Tuning an antibody Fv against a helix-turn-helix protein

A loop glutamate stands out among the arginines and lysines of this site on a helix-turn-helix domain-containing protein.

Target sequence: MKLEDVMTTQEAAERWNVTADSLKQNCRGRVKNGFLEGEFRKSGKMWLVTRQGMERLYGKEIKSL

Starting Fv: VH: QVQLVQSGAEVKKPGASVKVSCKASGYNLTEYNMHWVRQAPGQGLEWMGRINPDEGVTKYAPRLQDRVTMTRDTSTSTVYMELSSLRSEDTAVYYCARGNDFGPLAYWGQGTTVTVSS VL: DVVMTQSPLSLPVTLGQPASISCKSSQSLQYGNGVSFLHWFQQRPGQSPRRLIYKGSNRDSGVPDRFSGSGSGTDFTLKISRVEAEDVGVYYCMQVLDLPYTFGQGTRLEIK

In silico complex, binder last:
Amino acid sequence: MKLEDVMTTQEAAERWNVTADSLKQNCRGRVKNGFLEGEFRKSGKMWLVTRQGMERLYGKEIKSL
Amino acid sequence: QVQLVQSGAEVKKPGASVKVSCKASGYNLTEYNMHWVRQAPGQGLEWMGRINPDEGVTKYAPRLQDRVTMTRDTSTSTVYMELSSLRSEDTAVYYCARGNDFGPLAYWGQGTTVTVSS
Amino acid sequence: DVVMTQSPLSLPVTLGQPASISCKSSQSLQYGNGVSFLHWFQQRPGQSPRRLIYKGSNRDSGVPDRFSGSGSGTDFTLKISRVEAEDVGVYYCMQVLDLPYTFGQGTRLEIK
Repeated sequence: MKLEDVMTTQEAAERWNVTADSLKQNCRGRVKNGFLEGEFRKSGKMWLVTRQGMERLYGKEIKSL
Repeated sequence: QVQLVQSGAEVKKPGASVKVSCKASGYNLTEYNMHWVRQAPGQGLEWMGRINPDEGVTKYAPRLQDRVTMTRDTSTSTVYMELSSLRSEDTAVYYCARGNDFGPLAYWGQGTTVTVSS
Repeated sequence: DVVMTQSPLSLPVTLGQPASISCKSSQSLQYGNGVSFLHWFQQRPGQSPRRLIYKGSNRDSGVPDRFSGSGSGTDFTLKISRVEAEDVGVYYCMQVLDLPYTFGQGTRLEIK
């Protein structure tokens, strides 16, 4: 897994245009059919998510045109 | 090093409850989900459920949802599984297991034998 | 629930010979053409299970390279290139995509 493929929920929220709170609730397990193990982890006080997990749930990242 | 140490063997009568503990060391309990898996004598593995110990959010296998409760105590780095209304078919070895960055069930406890007999 | 079906259920093998275990799922475990949400476990007699292979084909740390996983979609295979005495035990596949997570019935590997 490459360093660029792991990010905070805040970064992922910006890149996929979703709210950071919704991603945090997903990491906490409050979402039906949410992140799977290997797609997220708590690191200190922050949640980390993977690109693969974000793409599975929210689609491929749409970069600036 | 990650270690998961479970409570000792239990013998119960039908209709009783059992609460098995799993003490985690070598990491912060809140960082990973903890799963429970059981194995009846001579049988395969059955996933029972998991707890996210950060806020105690749980997911249970539907077959057991009415009878299983998973909790945690972050101050003692311990998770618990309680199974109520025990039946003879609940006789099994019960394992706790933690995931890692690659998926669930990377580290396993030693197992706790629960025997339900009349 | 996703049904996981292993074959064979009993696998006698001569020391030093290859072994192959099949696992089939009732629905695809693959997202796109990438990740397979399937793990393999080994349980030696009297011991807790041990994860061998994660995400279809990746060996966990400390797993000998004689173990390999392959497959995609609904069909997966665990291979042991040269069986050793310490490989005796029961092998399980597990899908980790949809709740409830489910295991195959197990394949008992024995030395004949």

HC and LC mark the antibody's heavy and light chains, each numbered sequentially. At the start, HC Asn33 and His35 meet that glutamate, target Glu37. HC Asp54 and Glu55 face target Arg28, Arg30 and Lys42, while the LC covers target Leu36 and Arg56. All structures and binding effects here are computed and would need experimental confirmation. Each variant is built on, and compared with, the current lead.

1. Q: What do LC Y31K, K55E and L97W do? A: Predicted binding is weaker. LC Tyr31 lies against target Glu55 and Arg56 and hydrogen-bonds to the former's backbone. A lysine there might be repelled by the arginine, but the variant cannot be placed reliably, so its contacts are unknown.

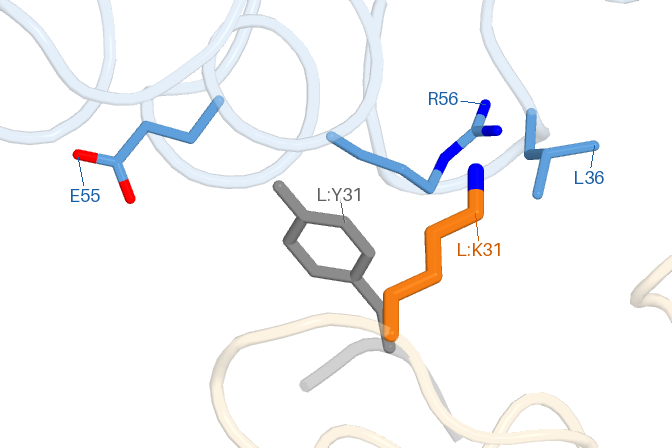
LC Y31K on the earlier pose near target Leu36, Glu55 and Arg56, with the old side chain gray, the new orange and the target blue. Dashes in these pictures mark polar contacts in a single prediction; the text follows the consensus of the predictions, so the two can differ.

2. Q: How do HC Y32W, D54M and K59Y fare? A: This is a poorer predicted binder, with no dependable binding geometry. HC Tyr32 originally rests on target Arg41, and HC Asp54 forms a salt bridge with target Lys42. Methionine cannot make that bridge, which is one possible cost.

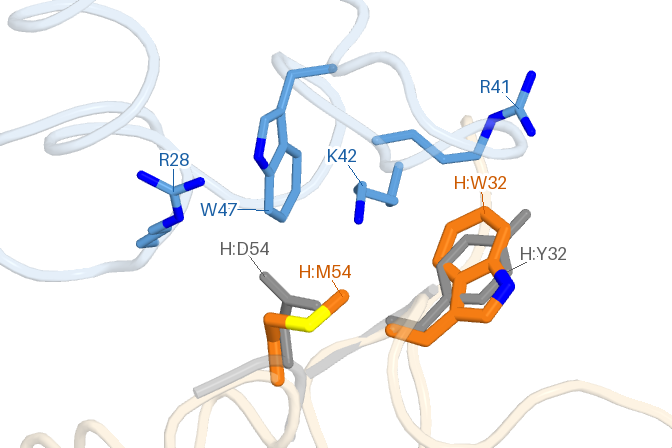
HC D54M and Y32W with target Arg28, Arg41, Lys42 and Trp47.

3. Q: What about HC V57N and G103E with LC Y31G? A: They are expected to reduce affinity. HC Val57, lying along target Arg28 to Arg30, turns polar, and LC Tyr31 loses its ring. HC Glu103 might also repel target Glu37, though the complex is too uncertain to tell.

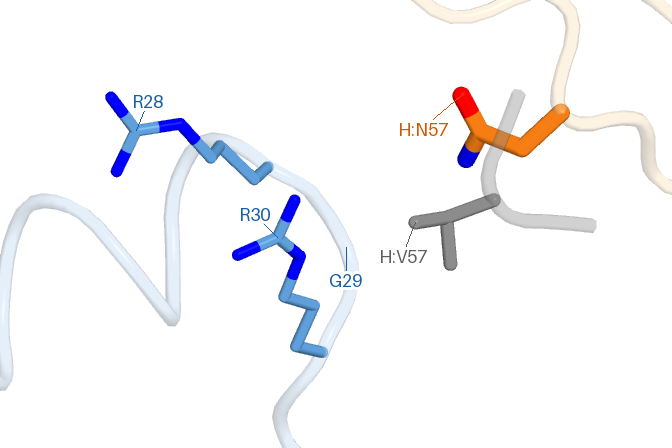
HC V57N beside target Arg28, Gly29 and Arg30.

4. Q: What follows from HC H35Y, N52A and V57W? A: Predicted binding weakens, and no clear pose emerges. The mutations replace HC His35, which hydrogen-bonds to target Glu37, and HC Asn52, which bonds to the backbone of target Cys27 and Arg28. The larger rings may also crowd the interface.

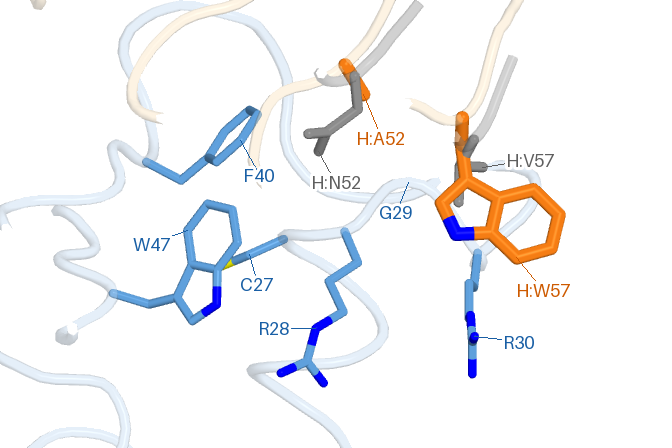
HC V57W and N52A near target Cys27 to Arg30.

5. Q: What does HC N52G do alone? A: Predicted binding is far stronger, making this the current lead. Glycine gives up the asparagine's hydrogen bonds and makes no lasting contact. However, HC Asn33 now bonds to target Glu37, and HC Glu31 reaches target Lys42 and the Gly44 backbone. Extra room or backbone freedom probably lets neighboring loops settle better. The earlier alanine came with bulky mutations, so it does not test this idea cleanly.

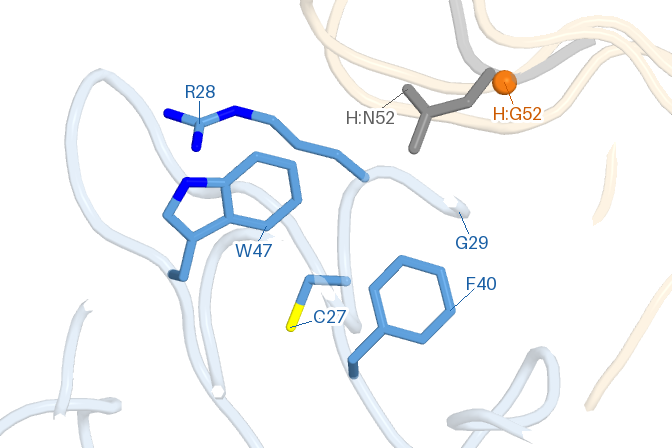
HC N52G near target Cys27, Arg28, Phe40 and Trp47.

6. Q: How do HC T30E, N100K and G103N compare? A: The variant is a poorer predicted binder. The replaced residues only graze the target, so the effect seems indirect. HC Asp101 loses its salt bridge to target Arg41, and HC Gly99 its backbone bond to target Glu37, although HC Arg50 now pairs with that glutamate.

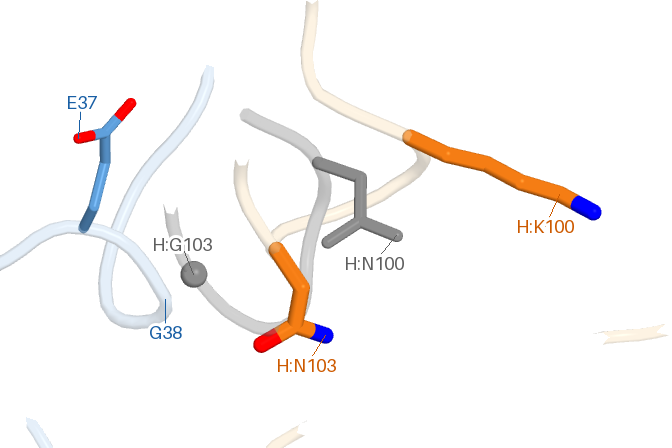
HC G103N and N100K beside target Glu37 and Gly38.

7. Q: What happens with HC E31T and D54G plus LC Y31R? A: Affinity is expected to fall sharply. HC Gly54 cannot keep the aspartate's salt bridges to target Arg28 and Lys42. HC Thr31 and LC Arg31 lose hydrogen bonds to the target backbone at Gly44 and Glu55, respectively. Removing acids from beside a basic patch plausibly contributes.

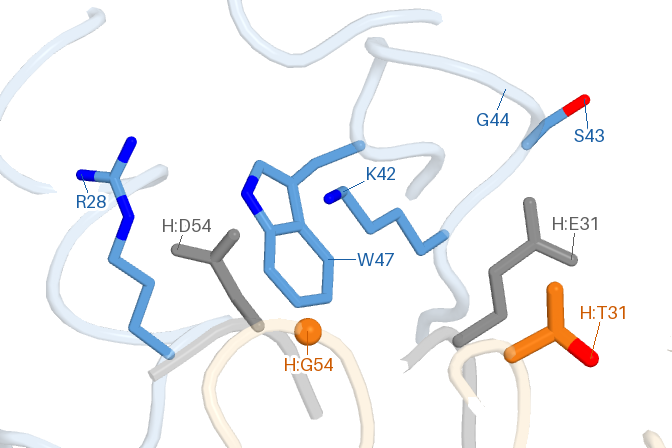
HC D54G and E31T with target Arg28, Lys42, Gly44 and Trp47.

8. Q: And HC P53G and E55D with LC F37Y? A: Predicted binding is much weaker, although LC Tyr37 adds a hydrogen bond to target Glu39. HC Gly53 loses the proline's contact with target Trp47, and the shorter HC Asp55 still pairs with target Arg30 but no longer rests on Arg28. Lost packing may outweigh the polar gains.

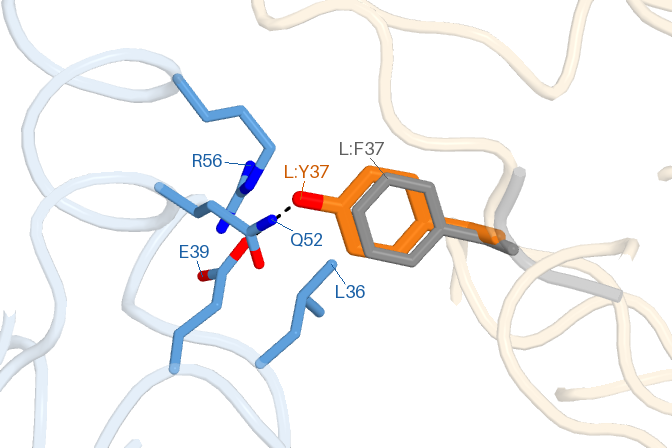
LC F37Y among target Leu36, Glu39, Gln52 and Arg56.

9. Q: What comes of HC V57I and F102L with LC F37I? A: This is a better predicted binder and becomes the current lead. HC Ile57 presses against target Arg28 and Arg30, which valine only brushed. LC Ile37 keeps the contacts with target Leu36 and Arg56, and LC Val96 joins in on that leucine. A closer aliphatic fit may explain the gain, but no mutation is isolated.

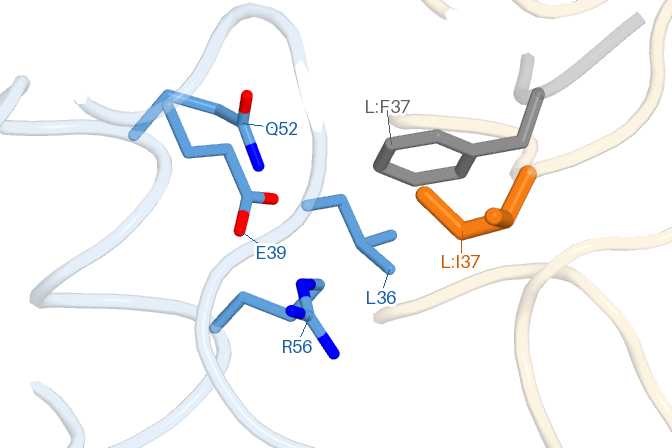
LC F37I among target Leu36, Glu39, Gln52 and Arg56.

10. Q: How do HC P53F and D54W with LC K55Y perform? A: They are expected to reduce affinity greatly. HC Phe53 still meets target Phe40 and Trp47, but HC Trp54 touches target Arg28 and Lys42 without salt bridges, and HC Glu31 loses its hold. Aromatic bulk seems a poor substitute for charge pairing here.

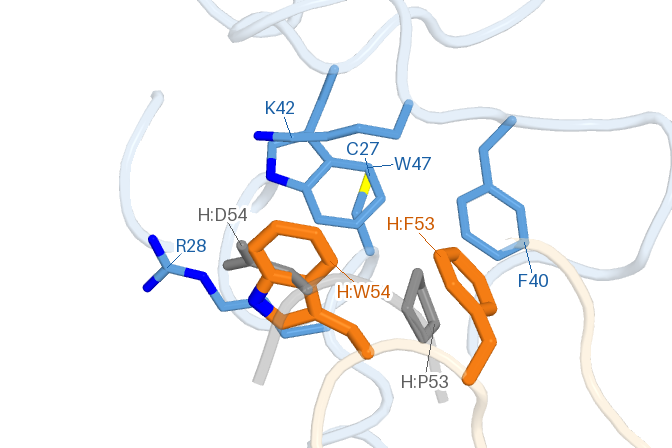
HC D54W and P53F with target Arg28, Phe40, Lys42 and Trp47.

11. Q: What do HC K59F, L102Y and G103H bring? A: The result is a far poorer predicted binder. HC Lys59 donates hydrogen bonds to the backbone of target Gly29, Val31 and Lys32, whereas phenylalanine merely leans on the last of these. The other mutated positions remain peripheral, so this loss is a plausible cause.

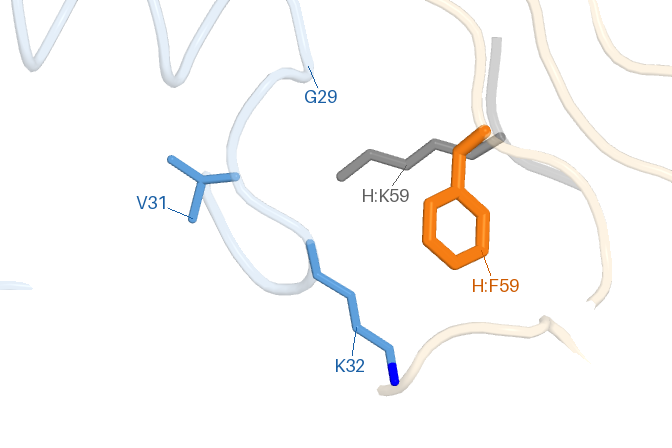
HC K59F beside target Gly29, Val31 and Lys32.

12. Q: What is the effect of HC P104K alone? A: Predicted binding is far weaker, and the complex cannot be modelled with confidence. HC Pro104 only skims target Glu37, so contacts do not explain the drop. Its rigid ring may instead hold the antibody loop in shape.

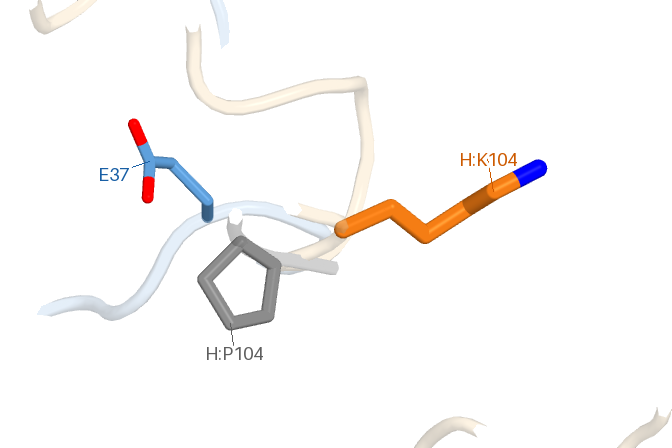
HC P104K on the earlier pose, near target Glu37.

13. Q: What about HC I57V and L102Y with LC I37F? A: These are expected to reduce affinity. HC Val57 loosens against target Arg28 and Arg30. LC Phe37 keeps the isoleucine's partners, but LC Val96 leaves target Leu36. This nearly reverses variant 9 and supports its aliphatic residues as a group.

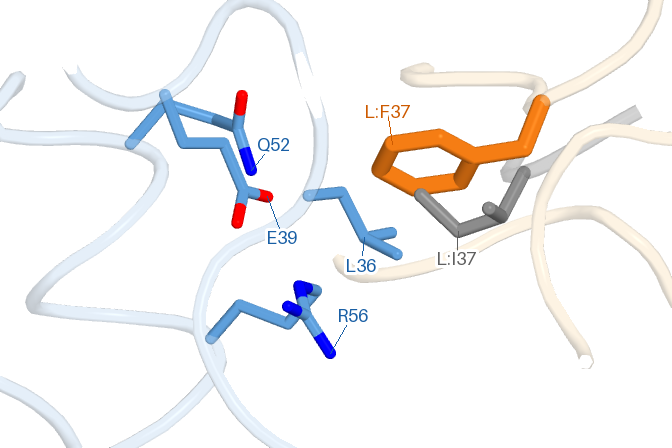
LC I37F among target Leu36, Glu39, Gln52 and Arg56.

14. Q: How do HC N100D and D101N with LC V35Y fare? A: They are expected to enhance affinity, and the variant becomes the current lead. Where LC Val35 meets only target Gln52, tyrosine also reaches target Arg56 and hydrogen-bonds to Glu39. LC Lys55 gains a bond to the target Gly38 backbone. These additions may outweigh the salt bridge lost as HC Asn101 simply rests on target Arg41, though the mutations are tested only together.

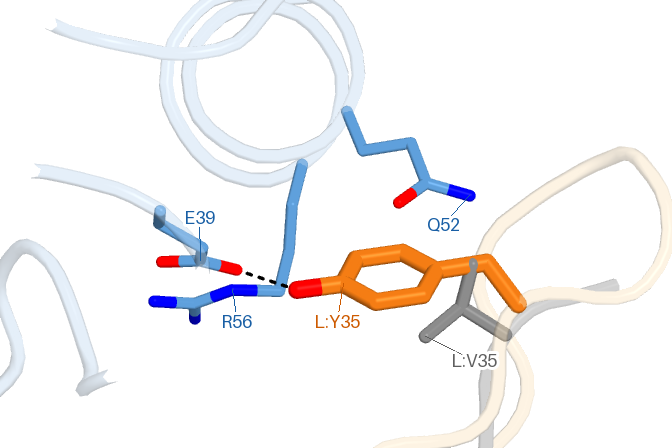
LC V35Y with target Glu39, Gln52 and Arg56.

15. Q: What happens with HC D54Q plus LC I37W and Y101L? A: Predicted binding drops steeply, leaving no trustworthy pose. Glutamine lacks the charge that pairs HC Asp54 with target Arg28, and tryptophan may be too large where LC Ile37 meets target Leu36 and Arg56.

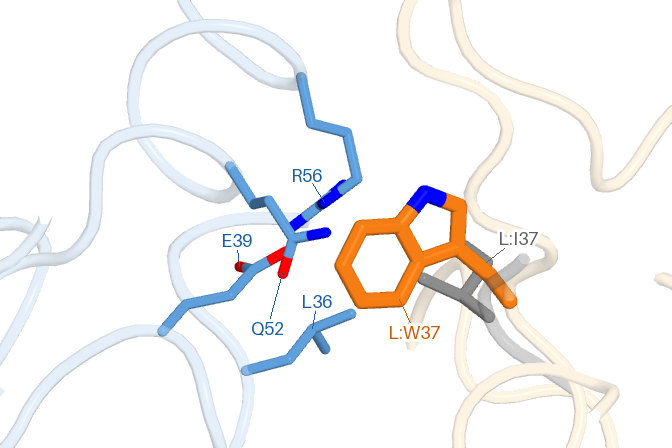
LC I37W on the earlier pose, near target Leu36 and Arg56.

16. Q: And HC K59R and G103K with LC Y35N? A: This is a much poorer predicted binder. HC Arg59 bonds to the backbone of target Gly29 and Arg30, giving up lysine's bonds to Val31 and Lys32. LC Asn35 loses target Glu39 and Arg56 and scarcely reaches Gln52. Side-chain length and shape may matter at both positions.

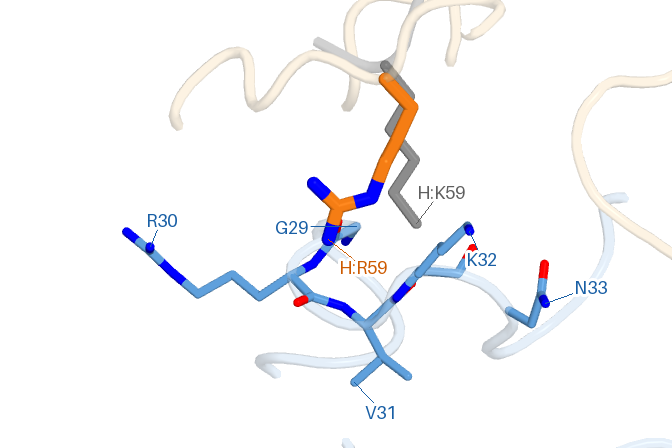
HC K59R beside target Gly29 to Asn33.

17. Q: What does HC N33Y do alone? A: Predicted binding is about the same, and the current lead stays. Tyrosine gives up the asparagine's hydrogen bond to target Glu37 but still touches it and adds contact with target Phe40. HC Gly99 gains a backbone bond to that glutamate, while HC Lys59 loses bonds to target Gly29 and Val31. The changes appear to cancel.

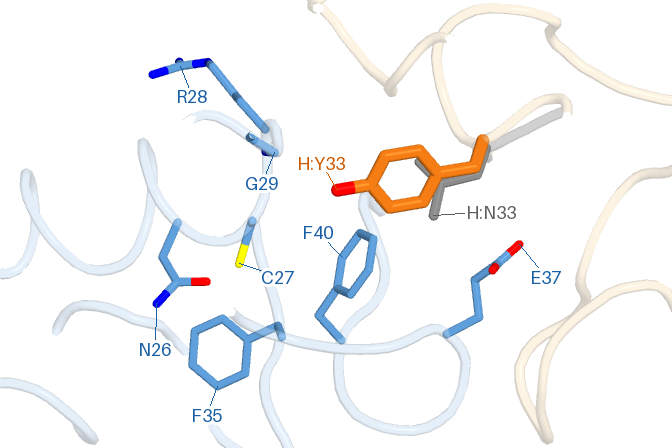
HC N33Y near target Glu37 and Phe40.

The best design is variant 14, a far better predicted binder than the start, with a confidently modelled interface. It carries HC N52G, V57I, N100D, D101N and F102L, plus LC V35Y and F37I.

Final Fv: VH: QVQLVQSGAEVKKPGASVKVSCKASGYNLTEYNMHWVRQAPGQGLEWMGRIGPDEGITKYAPRLQDRVTMTRDTSTSTVYMELSSLRSEDTAVYYCARGDNLGPLAYWGQGTTVTVSS VL: DVVMTQSPLSLPVTLGQPASISCKSSQSLQYGNGYSILHWFQQRPGQSPRRLIYKGSNRDSGVPDRFSGSGSGTDFTLKISRVEAEDVGVYYCMQVLDLPYTFGQGTRLEIK

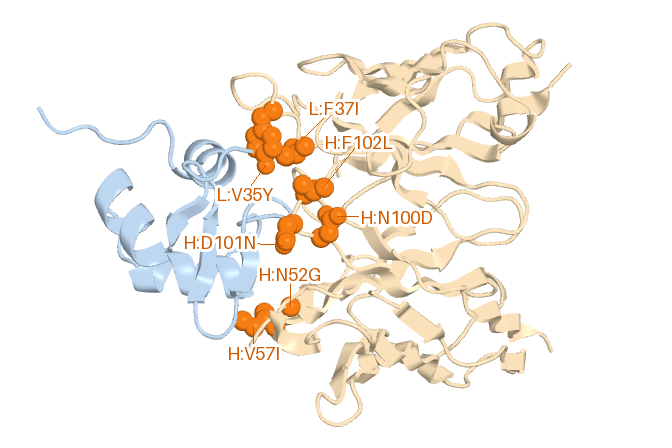
The final complex, with the target pale blue, the binder pale orange and side chains that differ from the start as orange spheres.

The predictions favor hydrogen-bond donors at HC 33 and 35 for target Glu37, although tyrosine is tolerated at HC 33. They favor acids at HC 54 and 55 against the basic patch of target Arg28, Arg30 and Lys42, with HC Ile57 alongside. HC Pro53 covers target Phe40 and Trp47, and HC Lys59 holds the backbone of the target loop from Gly29 to Lys32. Across the site, the preferred pairing is an aliphatic LC Ile37 on target Leu36 and an LC Tyr35 long enough to reach target Glu39.

The clearest single-mutation evidence supports HC Gly52 and Pro104, which hardly touch the target and probably shape the loops that do. The predictions disfavor combinations that neutralize HC Asp54, replace HC Pro53 or Lys59 or LC Tyr31, or add a side chain at HC Gly103.